# A minibinder against a Lactobacillaceae RES domain-containing protein

The binder covers a mixed surface on its target, a RES domain-containing protein from Lactobacillaceae: largely nonpolar strands, a serine-bearing loop and a short acidic helix. All structures and binding outcomes here are computed, and none is measured.

Target sequence: MAKNQQMGTNTSLYKPNEVNEKYHDGEETLFYSSLTKKTAKGVIKKRYEHACLIDFSDSKKLSSAIKDELNSKIIVSYQALKPLQ

Starting binder, 94 residues: QEEEEEEEAELVAAAAGVLAAGPDAMPYVIKILIEIMNDFFEEYGEKKSEKSARAFFYSVVNLLPDEVLERLIKEAPKDSELRRLLEYVLRRRR

Here is the predicted structure of the unmutated complex.
């Protein structure tokens, strides 16, 4: 049986919708994750349909241990984001 | 930047597929996700590092509810590194 790794023809994870269109790559935002146990600030690096990748390397609130464990990046759902103001 | 996103994209898509699955499809998509997780560690870990692979993996699986994680743990091979990492996420967030 030939190896067929197609999951269909869909190669893009970003599918615009009402929620994710409100955010932009490079935008600063507050986020919460059970992995960080606290709300922190980060930069949106990449959007997916229902979640986004946040870079928090510049966070002063999250410890160096957390940054090391998570490579200063984390995926969170859009519902876990909060505006900066 | 580079093609690093393809392995990342596949893992994220598979996790999303499990979240969207109904009960009849659940055993099937769980097995597919396990295979994709193994492939992710082989491919992404080789391109980047094991540490980077674990970090991205934790982020993706943390999107999954406890009941899905428990199914994945049960499906993962006994005494496997994959099972240990899944158990870690579940314990970490409780």
């Amino acid at each position: 049986m030939a190896k067929n790794q197609q999951m269909g023809t869909n190669t893009s994870l970003y599918k615009p919708n009402e929620v994710n269109e409100k955010y932009h790559d490079g935008e600063e935002t507050l986020f919460y994750s059970s992995l960080t146990k606290k709300t922190a600030k980060g930069v949106i690096k990449k959007r997916y349909e229902h979640a986004c990748l946040i870079d928090f390397s510049d966070s002063k609130k999250l410890s160096s241990a957390i940054k090391d464990e998570l490579n200063s990046k984390i995926i969170v759902s859009y519902q876990a984001l909060k505006p900066l103001q | 930047q580079e093609e690093e996103e393809e392995e990342e994209a596949e893992l994220v898509a598979a996790a999303a597929g499990v979240l969207a699955a109904g009960p009849d499809a659940m055993p099937y998509v769980i097995k597919i996700l396990i295979e994709i997780m193994n492939d992710f560690f082989e491919e992404y870990g080789e391109k980047k590092s094991e540490k980077s692979a674990r970090a991205f993996f934790y982020s993706v699986v943390n999107l999954l509810p406890d009941e899905v994680l428990e199914r994945l743990i049960k499906e993962a091979p006994k005494d496997s590194e994959l099972r240990r990492l899944l158990e870690y996420v579940l314990r970490r967030r409780r």

Binder helix 3 lies across target strand residues A51 and I74 to V76, reaching the S33 to K37 loop and helical D68 and L70. Helix 5 meets the same loop and target E69, while helix 1 touches target L13 and Y48. Substitutions always refer to the binder, and each round starts from the running best.

## The serine loop and neighboring strands

In round 1, the model suggests that N62F greatly loosens binding. Binder N62, in helix 3, hydrogen-bonds to target S33 and S34 and packs against L35. The variant yields no reliable pose, but a phenyl ring cannot form those bonds and may be too bulky here.

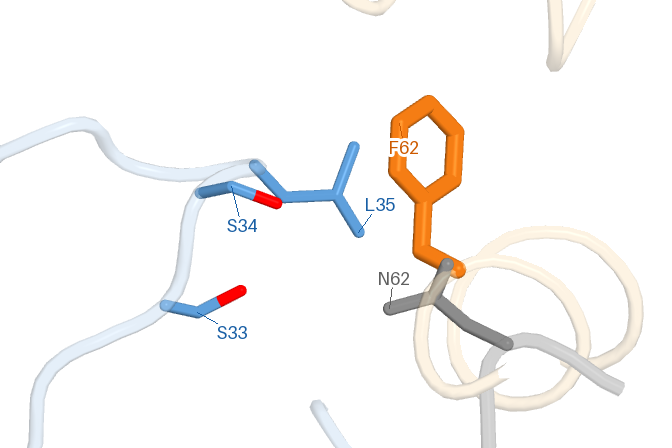
N62F beside target S33, S34 and L35, with the old side chain gray, the new one orange and target residues blue. In every panel, a dashed line is a polar contact in that particular model; the text follows the consensus of the predictions, so the two can differ.

The predicted binding call for L63Q with R92E, in round 2, is a large loss. Binder L63 packs against target A51, I75 and V76. R92, in helix 5, hydrogen-bonds to the target loop at L35 and K37 and forms a salt bridge with E69. The binder docks differently, and neither new residue holds a contact. A polar amide on a nonpolar patch and an acid near E69 are both plausible causes.

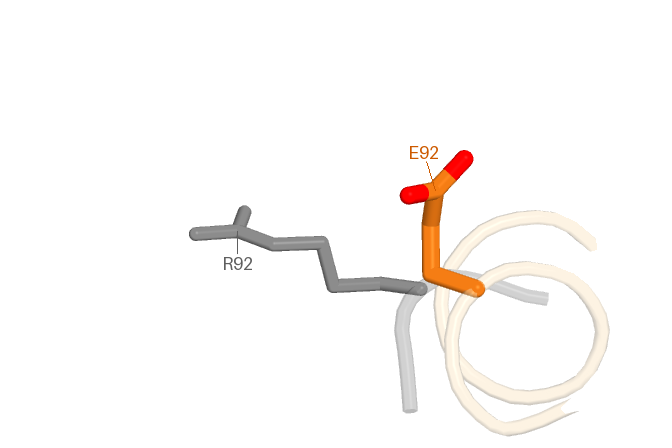
R92E, with the old binder laid onto the new pose and no target residue near enough to draw.

Once N62K is introduced in round 3, the modeled interaction weakens sharply. The pose changes, and lysine makes no lasting contact in place of those with target S33, S34 and L35. Its long, charged chain seems a poor substitute for a compact amide.

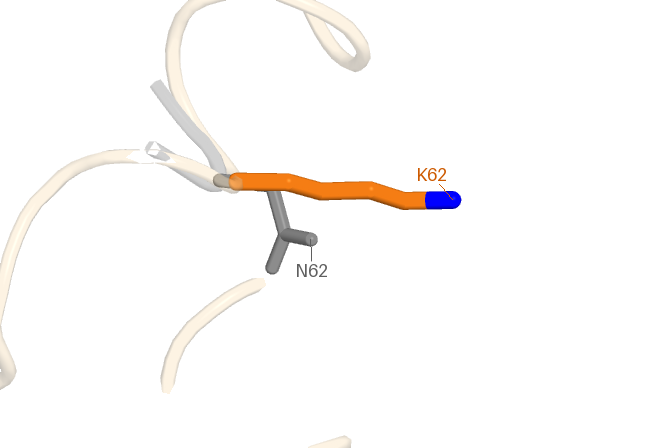
N62K, with the old binder laid onto the new pose and no target residue within drawing range.

## Helix 1 and the strand-facing helix

In round 4, the binder bearing E10K is predicted to outperform the running best, and the substitution is carried forward. E10, in helix 1, only grazes target M7, and K10 has no persistent partner, so contacts do not explain the gain. Reducing the negative charge of this glutamate-rich helix may help.

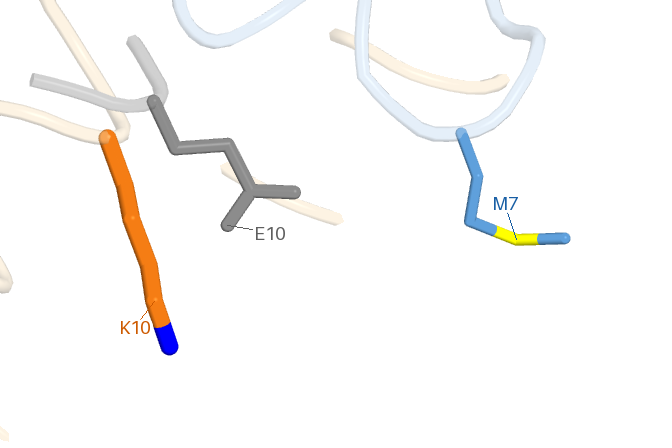
E10K near target M7.

For the binder carrying A13N and N62F in round 5, the computed association is strongly disfavored relative to the running best. Position 13 goes from no stable contact to brushing target N10 and Y48. F62 packs against target L35 without the serine hydrogen bonds, and binder R92 loses its bond to the L35 backbone. Helix 1 gains packing on target Y48, H50 and I75, which apparently does not compensate.

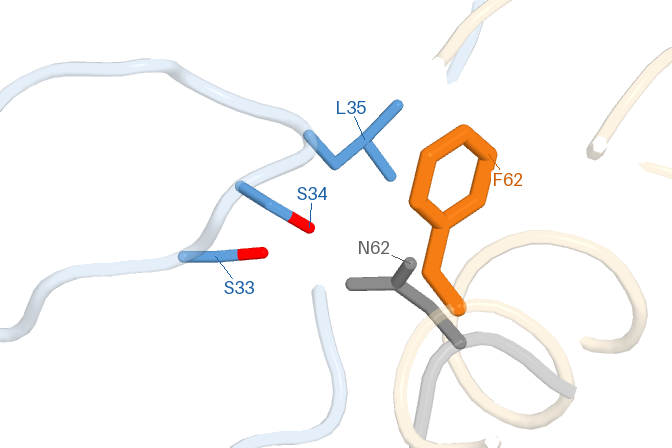
N62F in the double variant, with target S33, S34 and L35.

Round 6 applies N62F alone, now alongside K10, and the model again suggests much looser binding. No dependable pose replaces the one in which N62 bonds to target S33 and S34. This substitution is therefore enough for a large predicted loss without A13N.

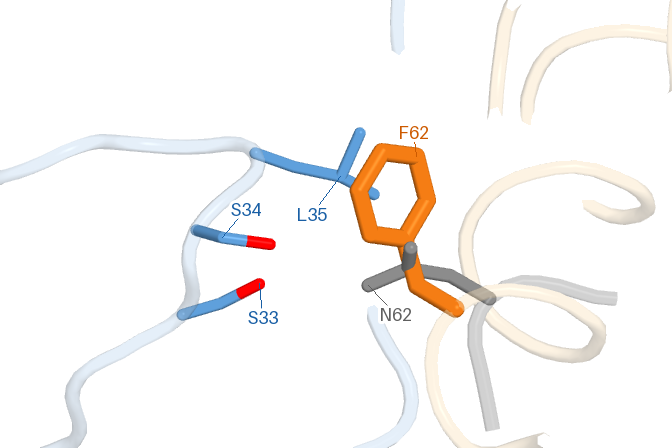
N62F with target S33, S34 and L35.

The computed call for L63P with R94Q, in round 7, is a large loss. Beforehand, L63 sits on target A51, I75 and V76, whereas terminal R94 only skims K37. Afterward, the complex cannot be modeled with confidence. Proline probably disrupts helix 3 and removes the leucine packing, although the two effects of the round are not tested separately.

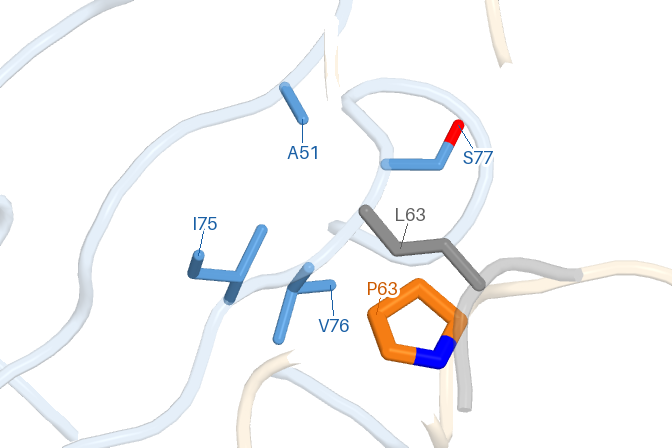
L63P with target A51, I75, V76 and S77.

## The acidic helix and surrounding positions

With Y88F introduced in round 8, the predicted interaction persists essentially unaltered, and the running best stands. Removing the hydroxyl from this helix 5 residue turns a hydrogen bond with target E69 into a faint contact, while binder R92 gains packing on K37. The bond appears dispensable, perhaps because R92 also engages E69.

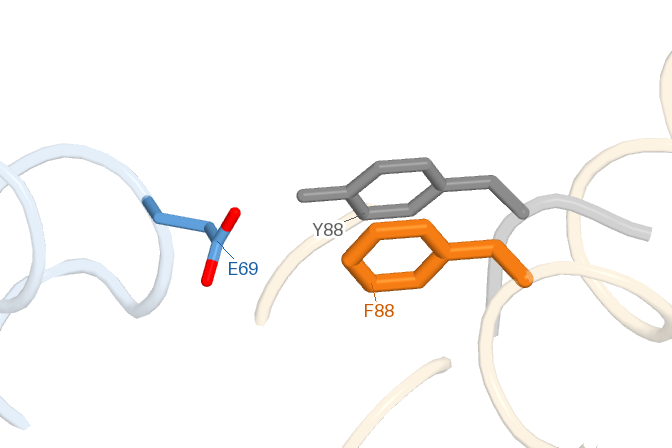
Y88F beside target E69.

In round 9, the binder bearing E46K performs like the running best in the prediction and is not retained. Neither side chain at this helix 2 position holds a target contact. Exchanging glutamate for lysine is evidently not a general route to improvement.

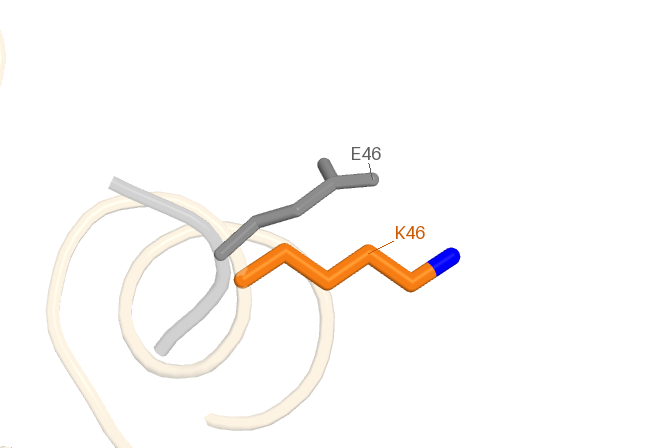
E46K, with no target residue close enough to draw.

For the binder carrying S52D in round 10, the modeled association is disfavored relative to the running best. S52, in helix 3, lightly touches target N71. Aspartate hydrogen-bonds to it, and binder K51 gains a bond to the backbone of target D68. The added bonds do not account for the loss, which may reflect the cost of placing an acid near target D68 and E69.

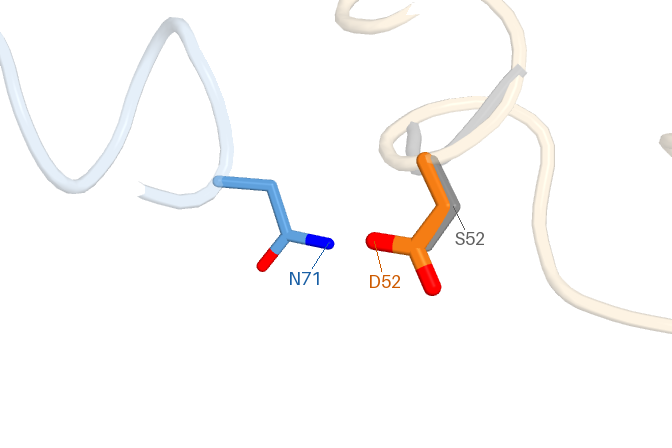
S52D near target N71, with the old binder laid onto the new pose.

## The interface center and outlying helices

In round 11, the model suggests that I30M with N62Q loosens binding. Position 30, in helix 2, has no regular target contact before or after. Q62 keeps the contacts with target S33 and L35 and reaches I74 and the I75 backbone, but loses the hydrogen bond to S34. Binder Y58 and Y88 gain packing on target E69, while L63 leaves V76. The longer amide may fit the loop less well, though I30M could also contribute.

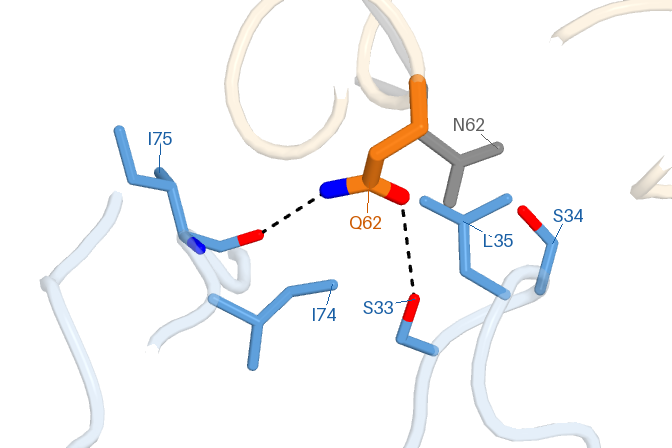
N62Q with target S33, S34, L35, I74 and I75.

The predicted call for E70K, in round 12, is a gain, and it joins E10K in the running best. This helix 4 position makes no sustained target contact as either residue. Contacts leave the result unexplained, and an effect on binder stability or long-range electrostatics is only a possibility.

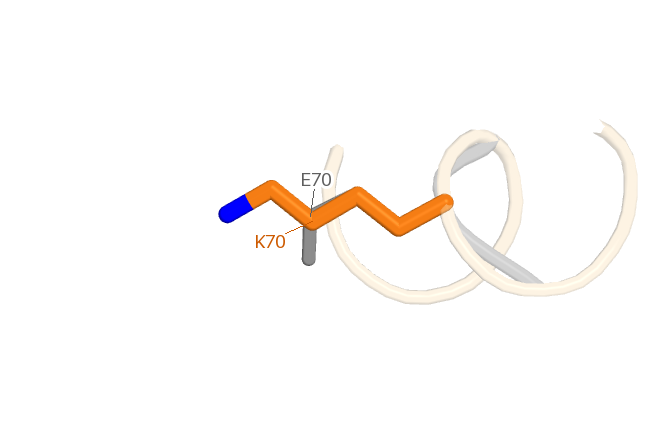
E70K, with the old binder laid onto the new pose and no target residue near enough to show.

Once S52E and A55V are introduced in round 13, the computed interaction weakens markedly. Position 52 still only brushes target N71, and position 55 still packs against L70, but the pose shifts. Binder E8 gains a salt bridge with target K46, K51 bonds to the D68 backbone, and L63 reaches S77. The branched valine may crowd L70, or an acid at 52 may again be unwelcome.

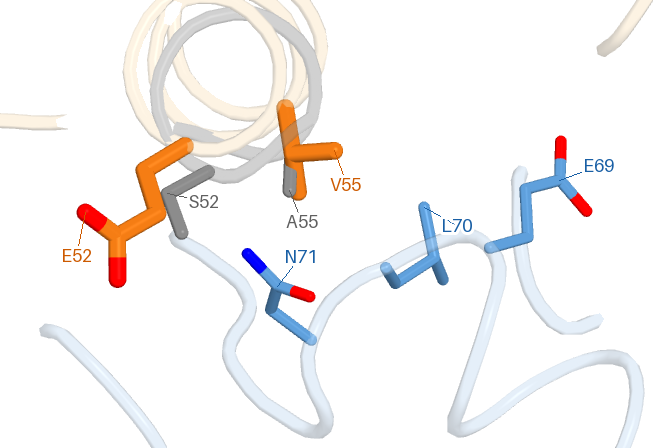
A55V and S52E with target E69, L70 and N71.

## The strand patch and loop margin

In round 14, the binder bearing F56W and S59T is predicted to outperform the running best, and both substitutions are kept. In helix 3, F56 packs against target I75, and the larger tryptophan covers L53 as well. T59 preserves the serine's packing on target I74 and I75 and its hydrogen bond to the I75 backbone, while adding a methyl group. Binder Y58 also gains packing on target L70. Fuller coverage of this nonpolar surface is a likely explanation, but neither substitution can be credited alone.

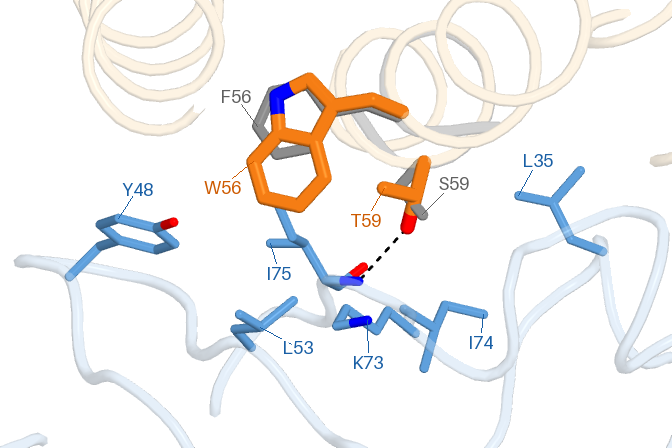
F56W and S59T with target residues including L53, I74 and I75.

For the binder carrying R93M in round 15, the predicted association is strongly disfavored. R93, at the end of helix 5, rests against target S34. Methionine instead packs on target L35 and E69, with a backbone hydrogen bond to K37, and binder R92 loses its packing on L35. It may displace its neighbor, and it also removes positive charge near the acidic helix.

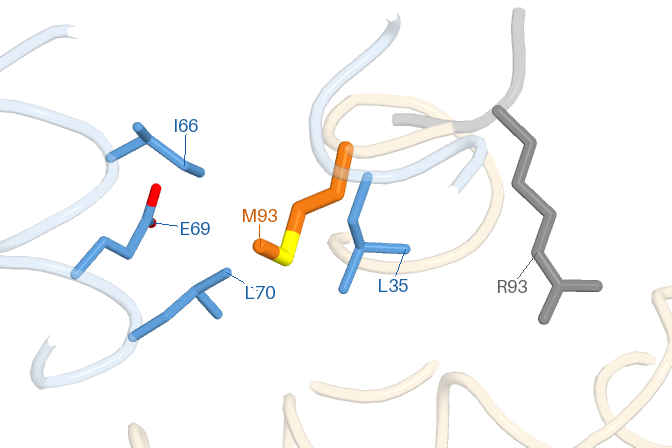
R93M with target L35, I66, E69 and L70, the old binder laid onto the new pose.

In round 16, the model suggests that N62Q alone greatly loosens binding. Glutamine again gives up the bond to target S34 and reaches I74 and the I75 backbone. Binder T59 loses its own bond to that backbone while gaining contact with K73, and K51 loses packing on D68. The extra methylene appears to carry the amide into competition with T59.

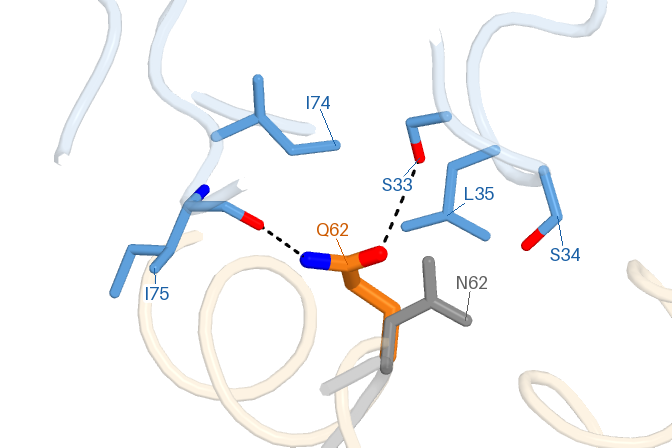
N62Q as a single substitution, with target S33, S34, L35, I74 and I75.

## What the target wants from a binder

The best design overall comes from round 14 and carries E10K, F56W, S59T and E70K. Its predicted binding is far better than that of the start, and its interface is modeled with confidence.

Final binder: QEEEEEEEAKLVAAAAGVLAAGPDAMPYVIKILIEIMNDFFEEYGEKKSEKSARAWFYTVVNLLPDEVLKRLIKEAPKDSELRRLLEYVLRRRR

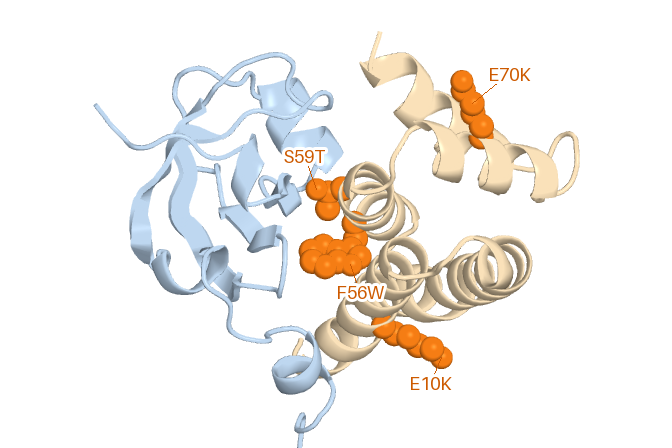
The final complex, with the target pale blue, the binder pale orange and the side chains that differ from the start as orange spheres.

The predictions favor a helix 3 that covers the target's nonpolar strands: a large aromatic at 56 over L53 and I75, a small hydroxyl residue at 59 bonding to the I75 backbone, and leucine at 63 on A51, I75 and V76. Support for W56 and T59 is joint, and L63 is only replaced alongside other substitutions. The clearest preference is for asparagine at 62, whose short amide bridges target S33 and S34.

Around this center, the favored design pairs binder K51 and R92 with target D68 and E69, keeps R93 against S34, and sets a small A55 on L70. Binder V12 packs on target L13 and Y48, and Y58 on E69 and L70, though neither is varied. Position 88 tolerates tyrosine or phenylalanine, and lysine is favored at 10 and 70 despite having no lasting contact.

The predictions argue against phenylalanine, lysine or glutamine at 62, aspartate at 52 and methionine at 93. On evidence from paired substitutions, they also discourage glutamine or proline at 63, glutamate at 52 or 92, and valine at 55. Extra contacts alone are a poor guide, since several variants gain them while losing predicted affinity.